Side-chain swaps in a minibinder against ClpC1

The site on ClpC1, the ATP-binding subunit of the Clp protease from Streptomycetaceae, posed a mixed chemical problem. Aromatic and aliphatic side chains lay among charged ones across its helices and loops, so a binder had to cover greasy surface while accommodating the polar groups beside it.

Target sequence: MFEFFTDRARHAVTLAQDEAIALGHDFIGTEHLLLGLAGTDRSTAGEVLRKQGVEQARIRQETLRILEAAGVATTGGQGAKDALSSLGIDVEEIQRKADDNFGPGAFQYPRPTYTQDATKALEQTLSEAHALGHDRFGTEHILLGLLAAGEGRGLDVLNALEVDRAGLREAVLARVAGGAS

Starting binder, 63 residues with three helices: MRKLLTFKEFKKEFKAFFKEVNGTIDNFPDDNEEYEIAYDEYVEVFDQGPPLREFLLLFLIFL

A model of the two together, with the target as the first chain:
Amino acid sequence: MFEFFTDRARHAVTLAQDEAIALGHDFIGTEHLLLGLAGTDRSTAGEVLRKQGVEQARIRQETLRILEAAGVATTGGQGAKDALSSLGIDVEEIQRKADDNFGPGAFQYPRPTYTQDATKALEQTLSEAHALGHDRFGTEHILLGLLAAGEGRGLDVLNALEVDRAGLREAVLARVAGGAS
Amino acid sequence: MRKLLTFKEFKKEFKAFFKEVNGTIDNFPDDNEEYEIAYDEYVEVFDQGPPLREFLLLFLIFL
């Protein structure tokens, strides 16, 4: 069985998908990953972010501001379900089978797709954990992966909130040295 | 038009993807049952689901 990711790391990714859907976005970007991390209670990433003053509500507000300024549409989610249903596609059955096989939230249908930056951040999660010699991937590795990817609207949010990325990385590494997850 | 992979092709792509992102396959299971579960879902959602690379990533996260 592949159990590489901690429960809290999986929860953070599930929350990222939920936040994108709740905001009406038809994509999941690094800004949504950041929301998921900040919203995951008792997680290393959530605590480090909170100590830097980067609370989920602040992230959401700044995310909406940046996306509005970029002209990003908010017609995803329900509109996509309606369109697929009108073509005779049974979205609910597809969703039920995915939930049964992988657990709720793993594959949302109709799907916001992960942006290239978000995919890179999640791939960097594995690389960051490997570089630290860790066999389990926690929220701290997702946050490190997001920082290591170097691009994406999640980093724009951190910059707008005046968060020093190097300082954030150091805070994560200090907690990992103390045995946090 | 993307092409639906066979199980053998899918398994090969999964191992290659894991090696690329993890650096090794030493900790990757050798059990066909895990690949069959992943492949069944891949086939089920092929027409409406994510590109292969995104699918494999999400599978690693949630399995």

All structures and binding changes here were computed, and none was confirmed by measurement. Each variant was made by swapping binder residues in the best design so far and was compared with that design.

Glu44Gln removed a charge in helix 2 that had formed a salt bridge with target Lys97. Predicted affinity roughly matched that of the start, which stayed in place. Gln44 hydrogen-bonded to target Asn101 instead, so one polar contact may have compensated for the other.

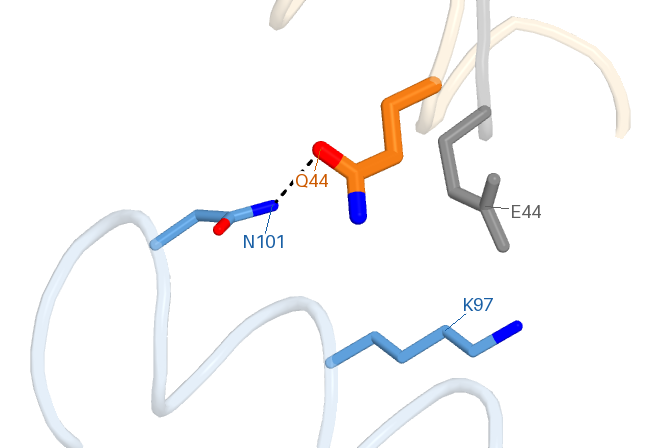
Glu44Gln beside target Lys97 and Asn101, with the old side chain gray, the new one orange and target residues blue. Only one of the repeated predictions is pictured each time, with dashes for its possible hydrogen bonds; some don't hold up in repeat predictions, and the text doesn't count them.

Asn22Ala+Phe59Ser changed a helix 1 residue that made a backbone hydrogen bond with target His130, and a helix 3 ring that lay against target Phe2 and Phe102. In the model, the pair left the binder far better at binding, and both swaps were carried forward. Ala22 kept the hydrogen bond and met target Leu126, as did binder Phe18, while Ser59 only grazed target Phe107. Smaller side chains may have let the binder settle closer, though neither swap was tested alone.

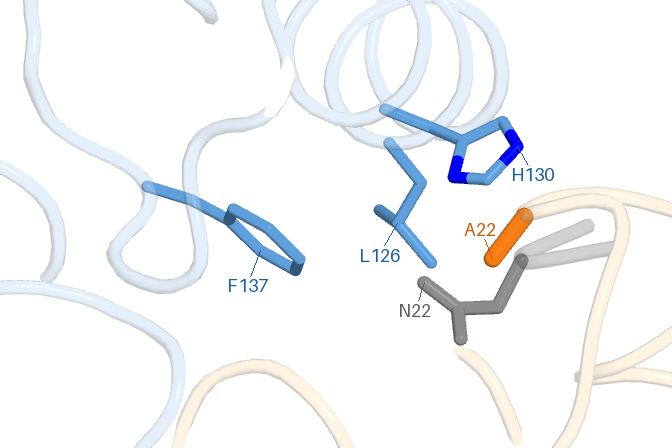
Asn22Ala with target Leu126, His130 and Phe137.

Glu34Asp shortened a helix 2 acid that rested on target Met1. The sequence containing it was predicted to bind about as tightly, and it was not kept. Asp34 hydrogen-bonded to the backbone of target Met1 and touched Phe2, suggesting that either acid could suit this end of the target chain.

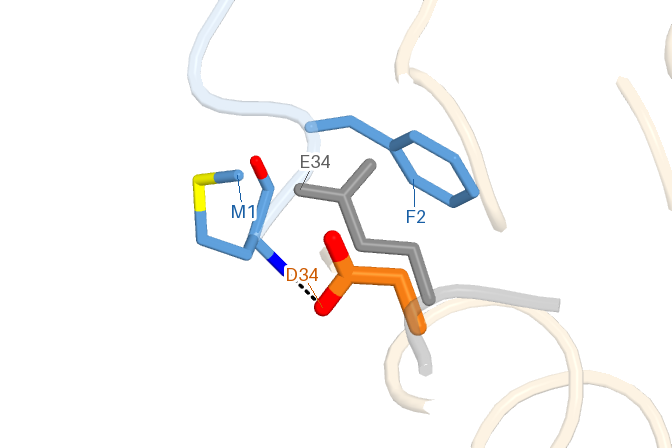
Glu34Asp with target Met1 and Phe2.

Arg53Lys altered the helix 3 side chain that formed a salt bridge with target Glu123. The variant was predicted to bind worse. Lys53 found no stable partner, and backbone hydrogen bonds from helix 1 to target Ser127 and His130 were lost. Arginine's longer reach and broad guanidinium group probably engaged the acid in a way that better suited the surrounding contacts.

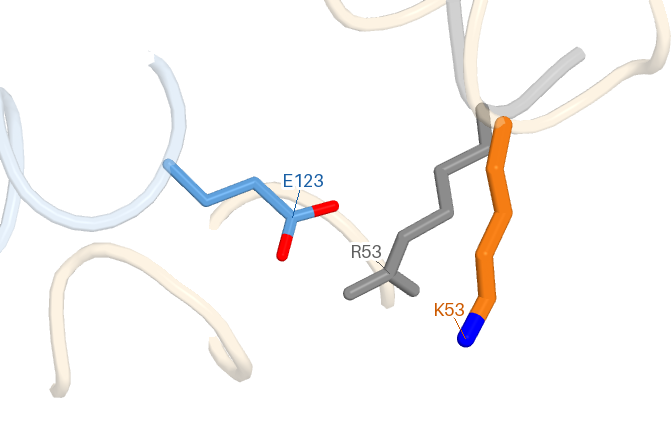
Arg53Lys with target Glu123.

Val45Leu enlarged a helix 2 residue that sat against target Tyr109. In a word, the prediction was neutral, and valine stayed. Leu45 only brushed target Phe107. Elsewhere, polar contacts with target Lys97 and Asn101 returned while contacts with His130 and Val13 were lost, perhaps an even trade.

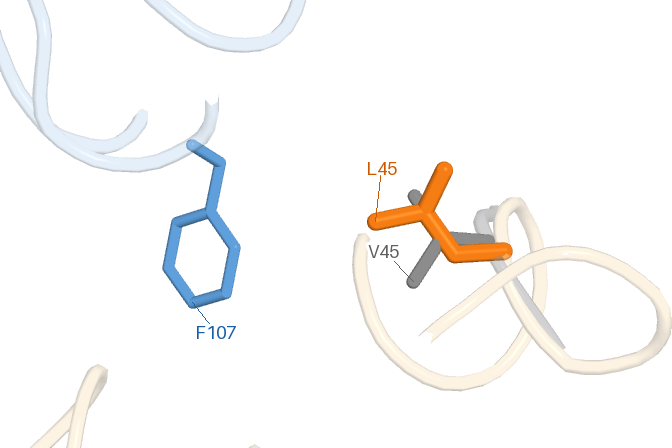
Val45Leu near target Phe107, with the old binder laid onto the new pose.

Asn27Asp+Phe62Gln changed a loop residue hydrogen-bonded to target Asp135 and a helix 3 ring nestled among target Arg10, Val13 and Ala106. The computed verdict was strongly detrimental. The binder shifted, Asp27 had no lasting contact, and Gln62 hydrogen-bonded to target Arg10 and the backbone of Met1 and Phe2. Lost aromatic packing, repulsion between binder Asp27 and target Asp135, or both could have been responsible.

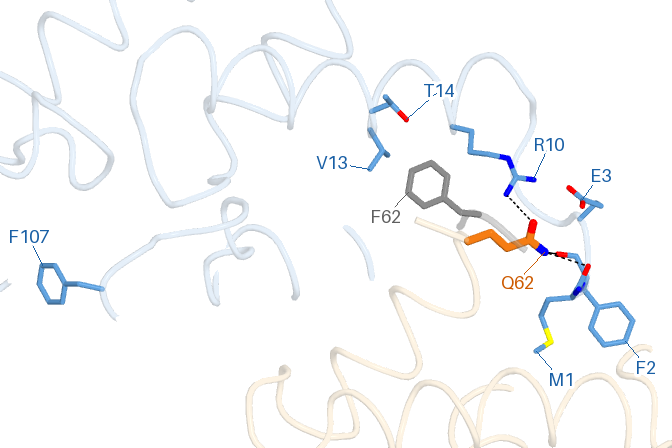
Phe62Gln with target residues including Met1, Phe2, Arg10 and Val13.

Phe28Leu replaced a ring in the binder's first loop that leaned on target Phe4. Predicted affinity increased, and this became the best design so far. Leu28 still touched that target ring, and binder Asn27 now joined it. The smaller side chain may have let the loop fit more snugly.

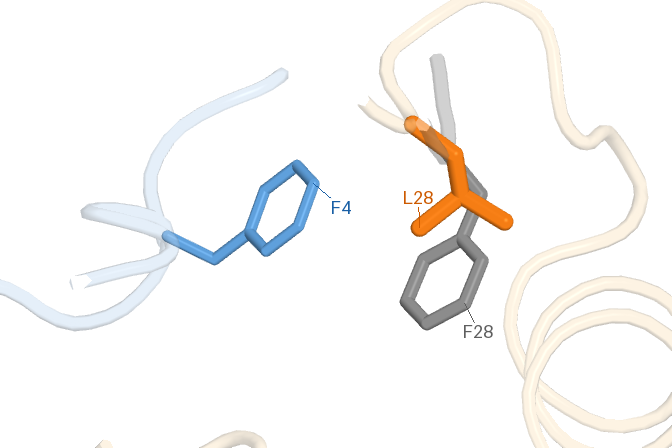
Phe28Leu with target Phe4.

Leu57Ile moved the branch point of a helix 3 side chain that contacted target Thr119, Leu122 and Glu123. In the model, it appeared to leave the binder better at binding, and it was carried forward. Ile57 touched only Leu122 of these, but binder Glu54 gained a hydrogen bond to the backbone of target Tyr114, and binder Gln48 and Leu60 reached target Tyr109 and Phe2, respectively. The benefit plausibly came from how these other residues were seated.

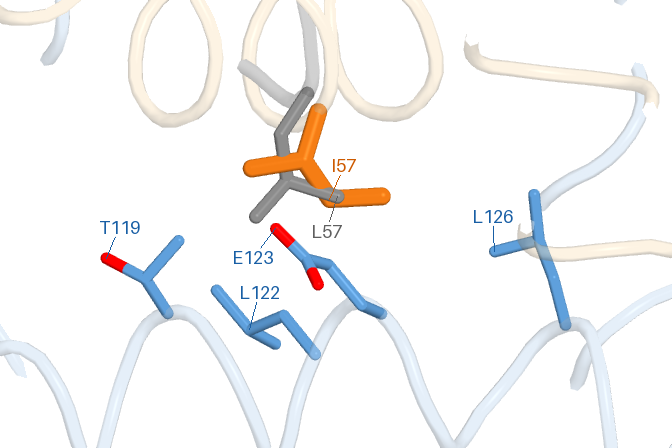
Leu57Ile with target Thr119, Leu122, Glu123 and Leu126.

Glu54Val+Leu58Val put two valines into helix 3. Glu54 had paired with target Arg111 and hydrogen-bonded to the Tyr114 backbone, while Leu58 had lain against target Phe107 and Tyr114. This sequence was predicted to bind far more loosely. Val58 kept both partners, whereas Val54 touched target Tyr114 and Thr119 without either polar bond. The missing salt bridge was a likely cost, although valine's poor fit to helices could have mattered at either position.

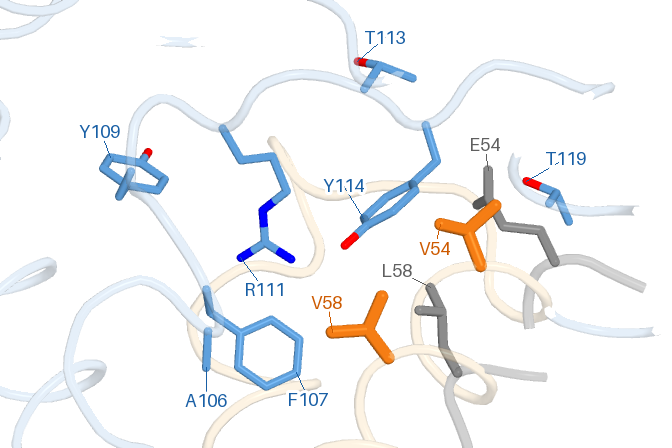
Glu54Val+Leu58Val with target residues including Phe107, Arg111, Tyr114 and Thr119.

Leu58Lys+Leu60Arg placed positive charges in helix 3, where Leu58 had covered target Phe107 and Tyr114 and Leu60 had covered target Phe2 and Phe4. The variant was predicted to bind far worse. No reliable pose emerged, so its contacts could not be read. Burying charges against these rings was presumably costly.

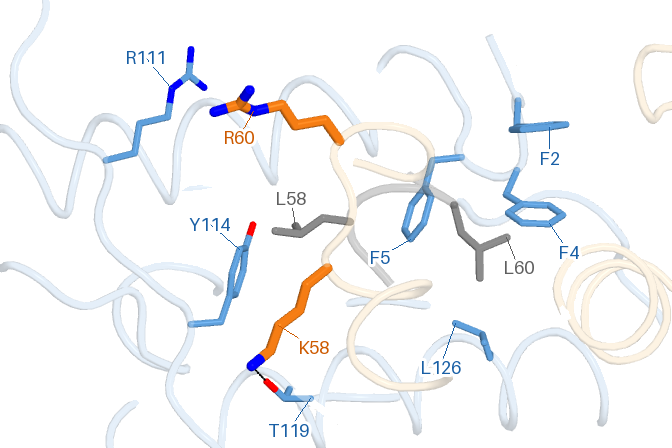
Leu58Lys+Leu60Arg with target residues including Phe2, Phe4, Arg111 and Tyr114.

Glu34Ile put a hydrophobic side chain in place of the helix 2 acid, which by then touched target Met1 and Phe2. The prediction, in a word, was worse. Ile34 contacted target Phe2 and Phe4, but binder Phe14 and Tyr35 came away from the first ring and binder Asn27 from the second. The branched side chain may have disturbed more packing than it supplied.

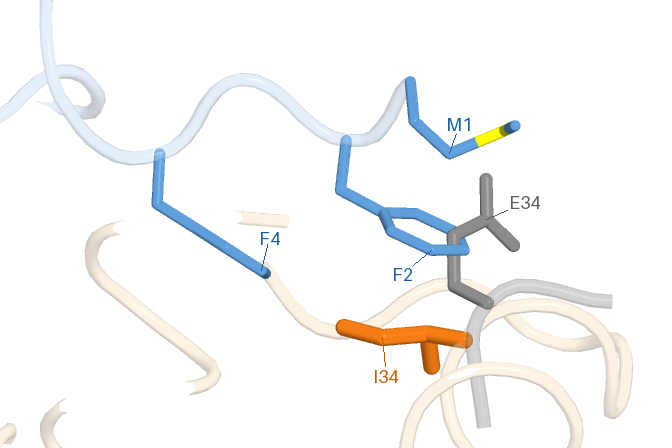
Glu34Ile with target Met1, Phe2 and Phe4.

Glu54Asp took one methylene from the acid that linked helix 3 to target Arg111 and Tyr114. The modelled effect was heavily detrimental. Asp54 lost both partners and hydrogen-bonded to target Thr119 instead. With the charge unchanged, the likely explanation was that the carboxylate needed glutamate's length to reach the arginine.

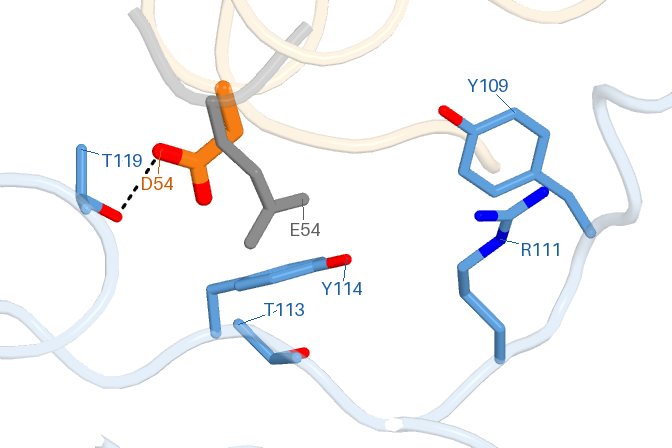
Glu54Asp with target residues including Arg111, Tyr114 and Thr119.

Tyr35Asn+Arg53Lys changed a helix 2 ring resting on target Phe2 and the arginine paired with target Glu123. Predicted affinity fell far below that of the best design so far. Asn35 had no stable contact, and binder Phe18 and Ala22 left target Leu126. This time Lys53 did form the salt bridge, so that pairing alone seemed insufficient. Lysine had been unfavorable in an earlier background, but each swap's share here was unresolved.

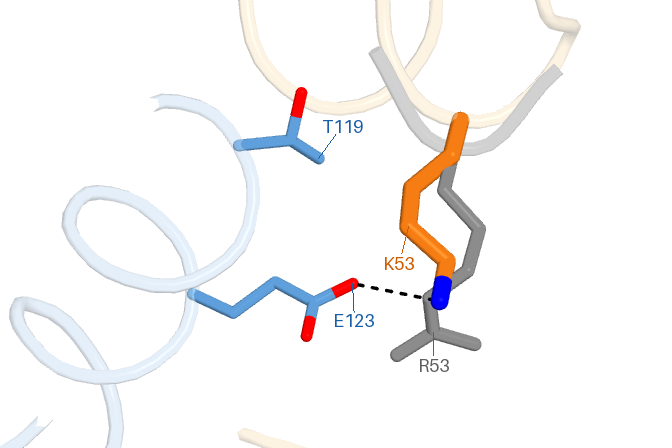
Arg53Lys near target Thr119 and Glu123, with the old binder laid onto the new pose.

Tyr35Ala+Gln48Met replaced two helix 2 residues that touched target Phe2 and Tyr109, respectively. In the model, the pair left the binder much worse at binding. Met48 kept target Tyr109 and added Leu84, but Ala35 made no lasting contact, and binder Glu41 and Leu63 lost target Phe107. Removal of the tyrosine was again a plausible cause, though it was not isolated.

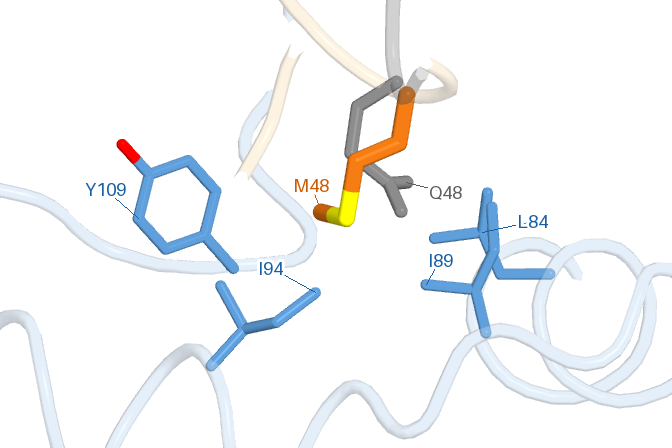
Gln48Met near target Leu84, Ile89, Ile94 and Tyr109, with the old binder laid onto the new pose.

Asn27Ser+Leu60Phe shrank a loop residue lying on target Phe4 and enlarged a helix 3 residue lying on target Phe2 and Phe4. The resulting sequence was predicted to bind much more loosely. Both positions kept their partners, and Phe60 also reached target Leu126, which binder Ala22 no longer touched. Crowding by the ring was possible, but the contacts did not clearly explain so large a drop.

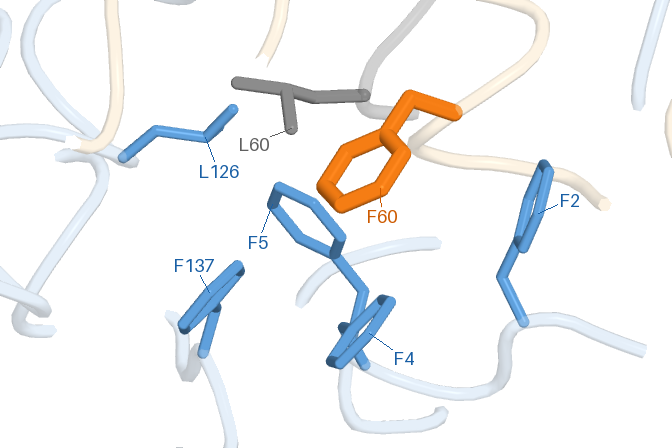
Leu60Phe with target Phe2, Phe4, Phe5, Leu126 and Phe137.

Arg53His put an imidazole in place of the group that formed the salt bridge with target Glu123. The variant was computed to bind far worse. His53 touched and hydrogen-bonded to the acid without a salt bridge, and binder Phe18 and Ala22 lost target Leu126. Being shorter and mostly neutral, histidine probably supplied neither arginine's reach nor its charge.

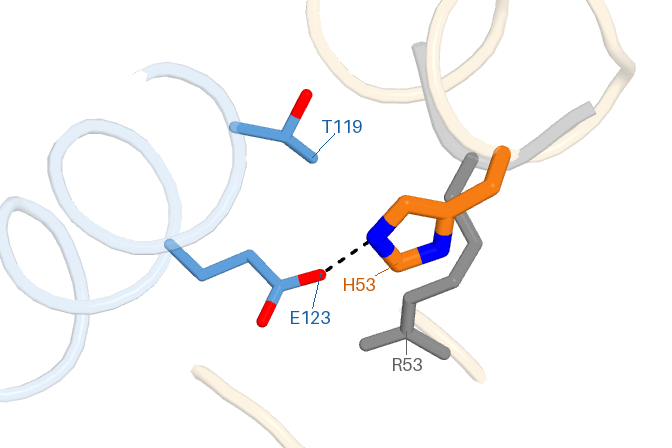
Arg53His near target Thr119 and Glu123, with the old binder laid onto the new pose.

Glu34Asp+Glu54Asp shortened two acids, the first touching target Met1 and Phe2 and the second bonded to target Arg111 and Tyr114. The computed verdict was sharply detrimental. Asp34 hydrogen-bonded to the backbone of target Met1 and Phe2, while Asp54 held on to target Tyr114 but lost Arg111. Since Glu34Asp had earlier been neutral and Glu54Asp alone had been very costly, the broken salt bridge was the likelier cause.

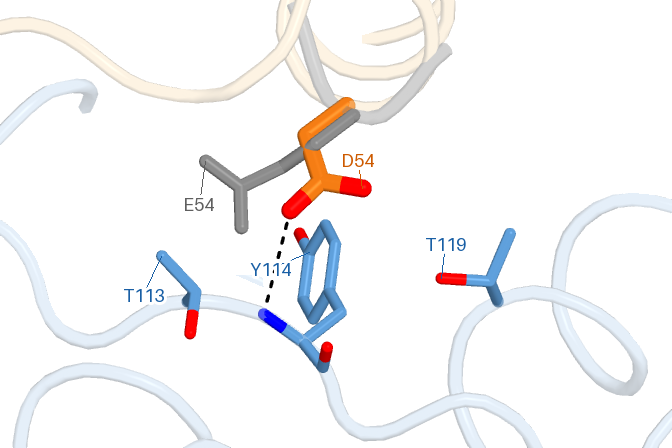
Glu54Asp near target Thr113, Tyr114 and Thr119, with the old binder laid onto the new pose.

The best design overall carried Asn22Ala+Phe28Leu+Leu57Ile+Phe59Ser. It ranked far above the start in predicted binding, and its interface was modelled with confidence.

Final sequence: MRKLLTFKEFKKEFKAFFKEVAGTIDNLPDDNEEYEIAYDEYVEVFDQGPPLREFLILSLIFL

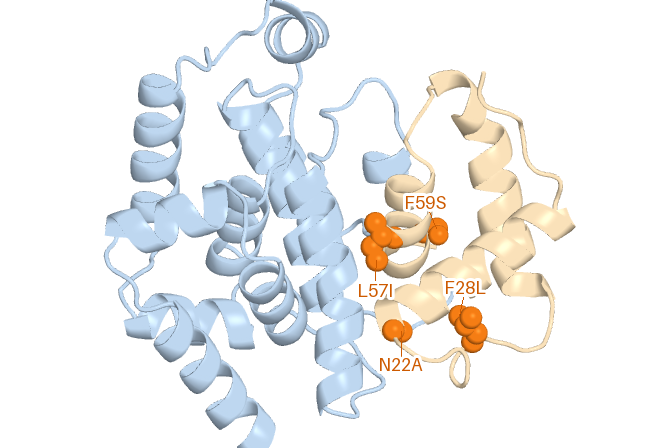
The final complex, with the target pale blue, the binder pale orange and side chains that differ from the start as orange spheres.

The predictions favored a hydrophobic face on helix 3, supported by long charged side chains. Binder Ile57, Ile61 and Phe62 covered the patch around target Val13 and Leu122, Phe55 and Leu58 met target Phe107, and Leu60 met target Phe2 and Phe4. Arginine at binder position 53 and glutamate at 54, facing target Glu123 and Arg111, were preferred even over replacements of the same charge. Around this core, the favored binder had leucine at 28 against target Phe4, an acid at 34 near the target's amino terminus, and small residues at 22 and 59, tested only as a pair. Binder positions 44 and 45 tolerated conservative swaps.

The predictions argued against shortening either salt-bridging residue, placing isoleucine at binder position 34, or charging 58 and 60 together. Variants that removed the binder's ring at 35 or 62, or added one at 60, also fared poorly, although each carried a second swap. Overall, the models favored side chains sized to fit alongside their neighbors over added hydrophobic bulk.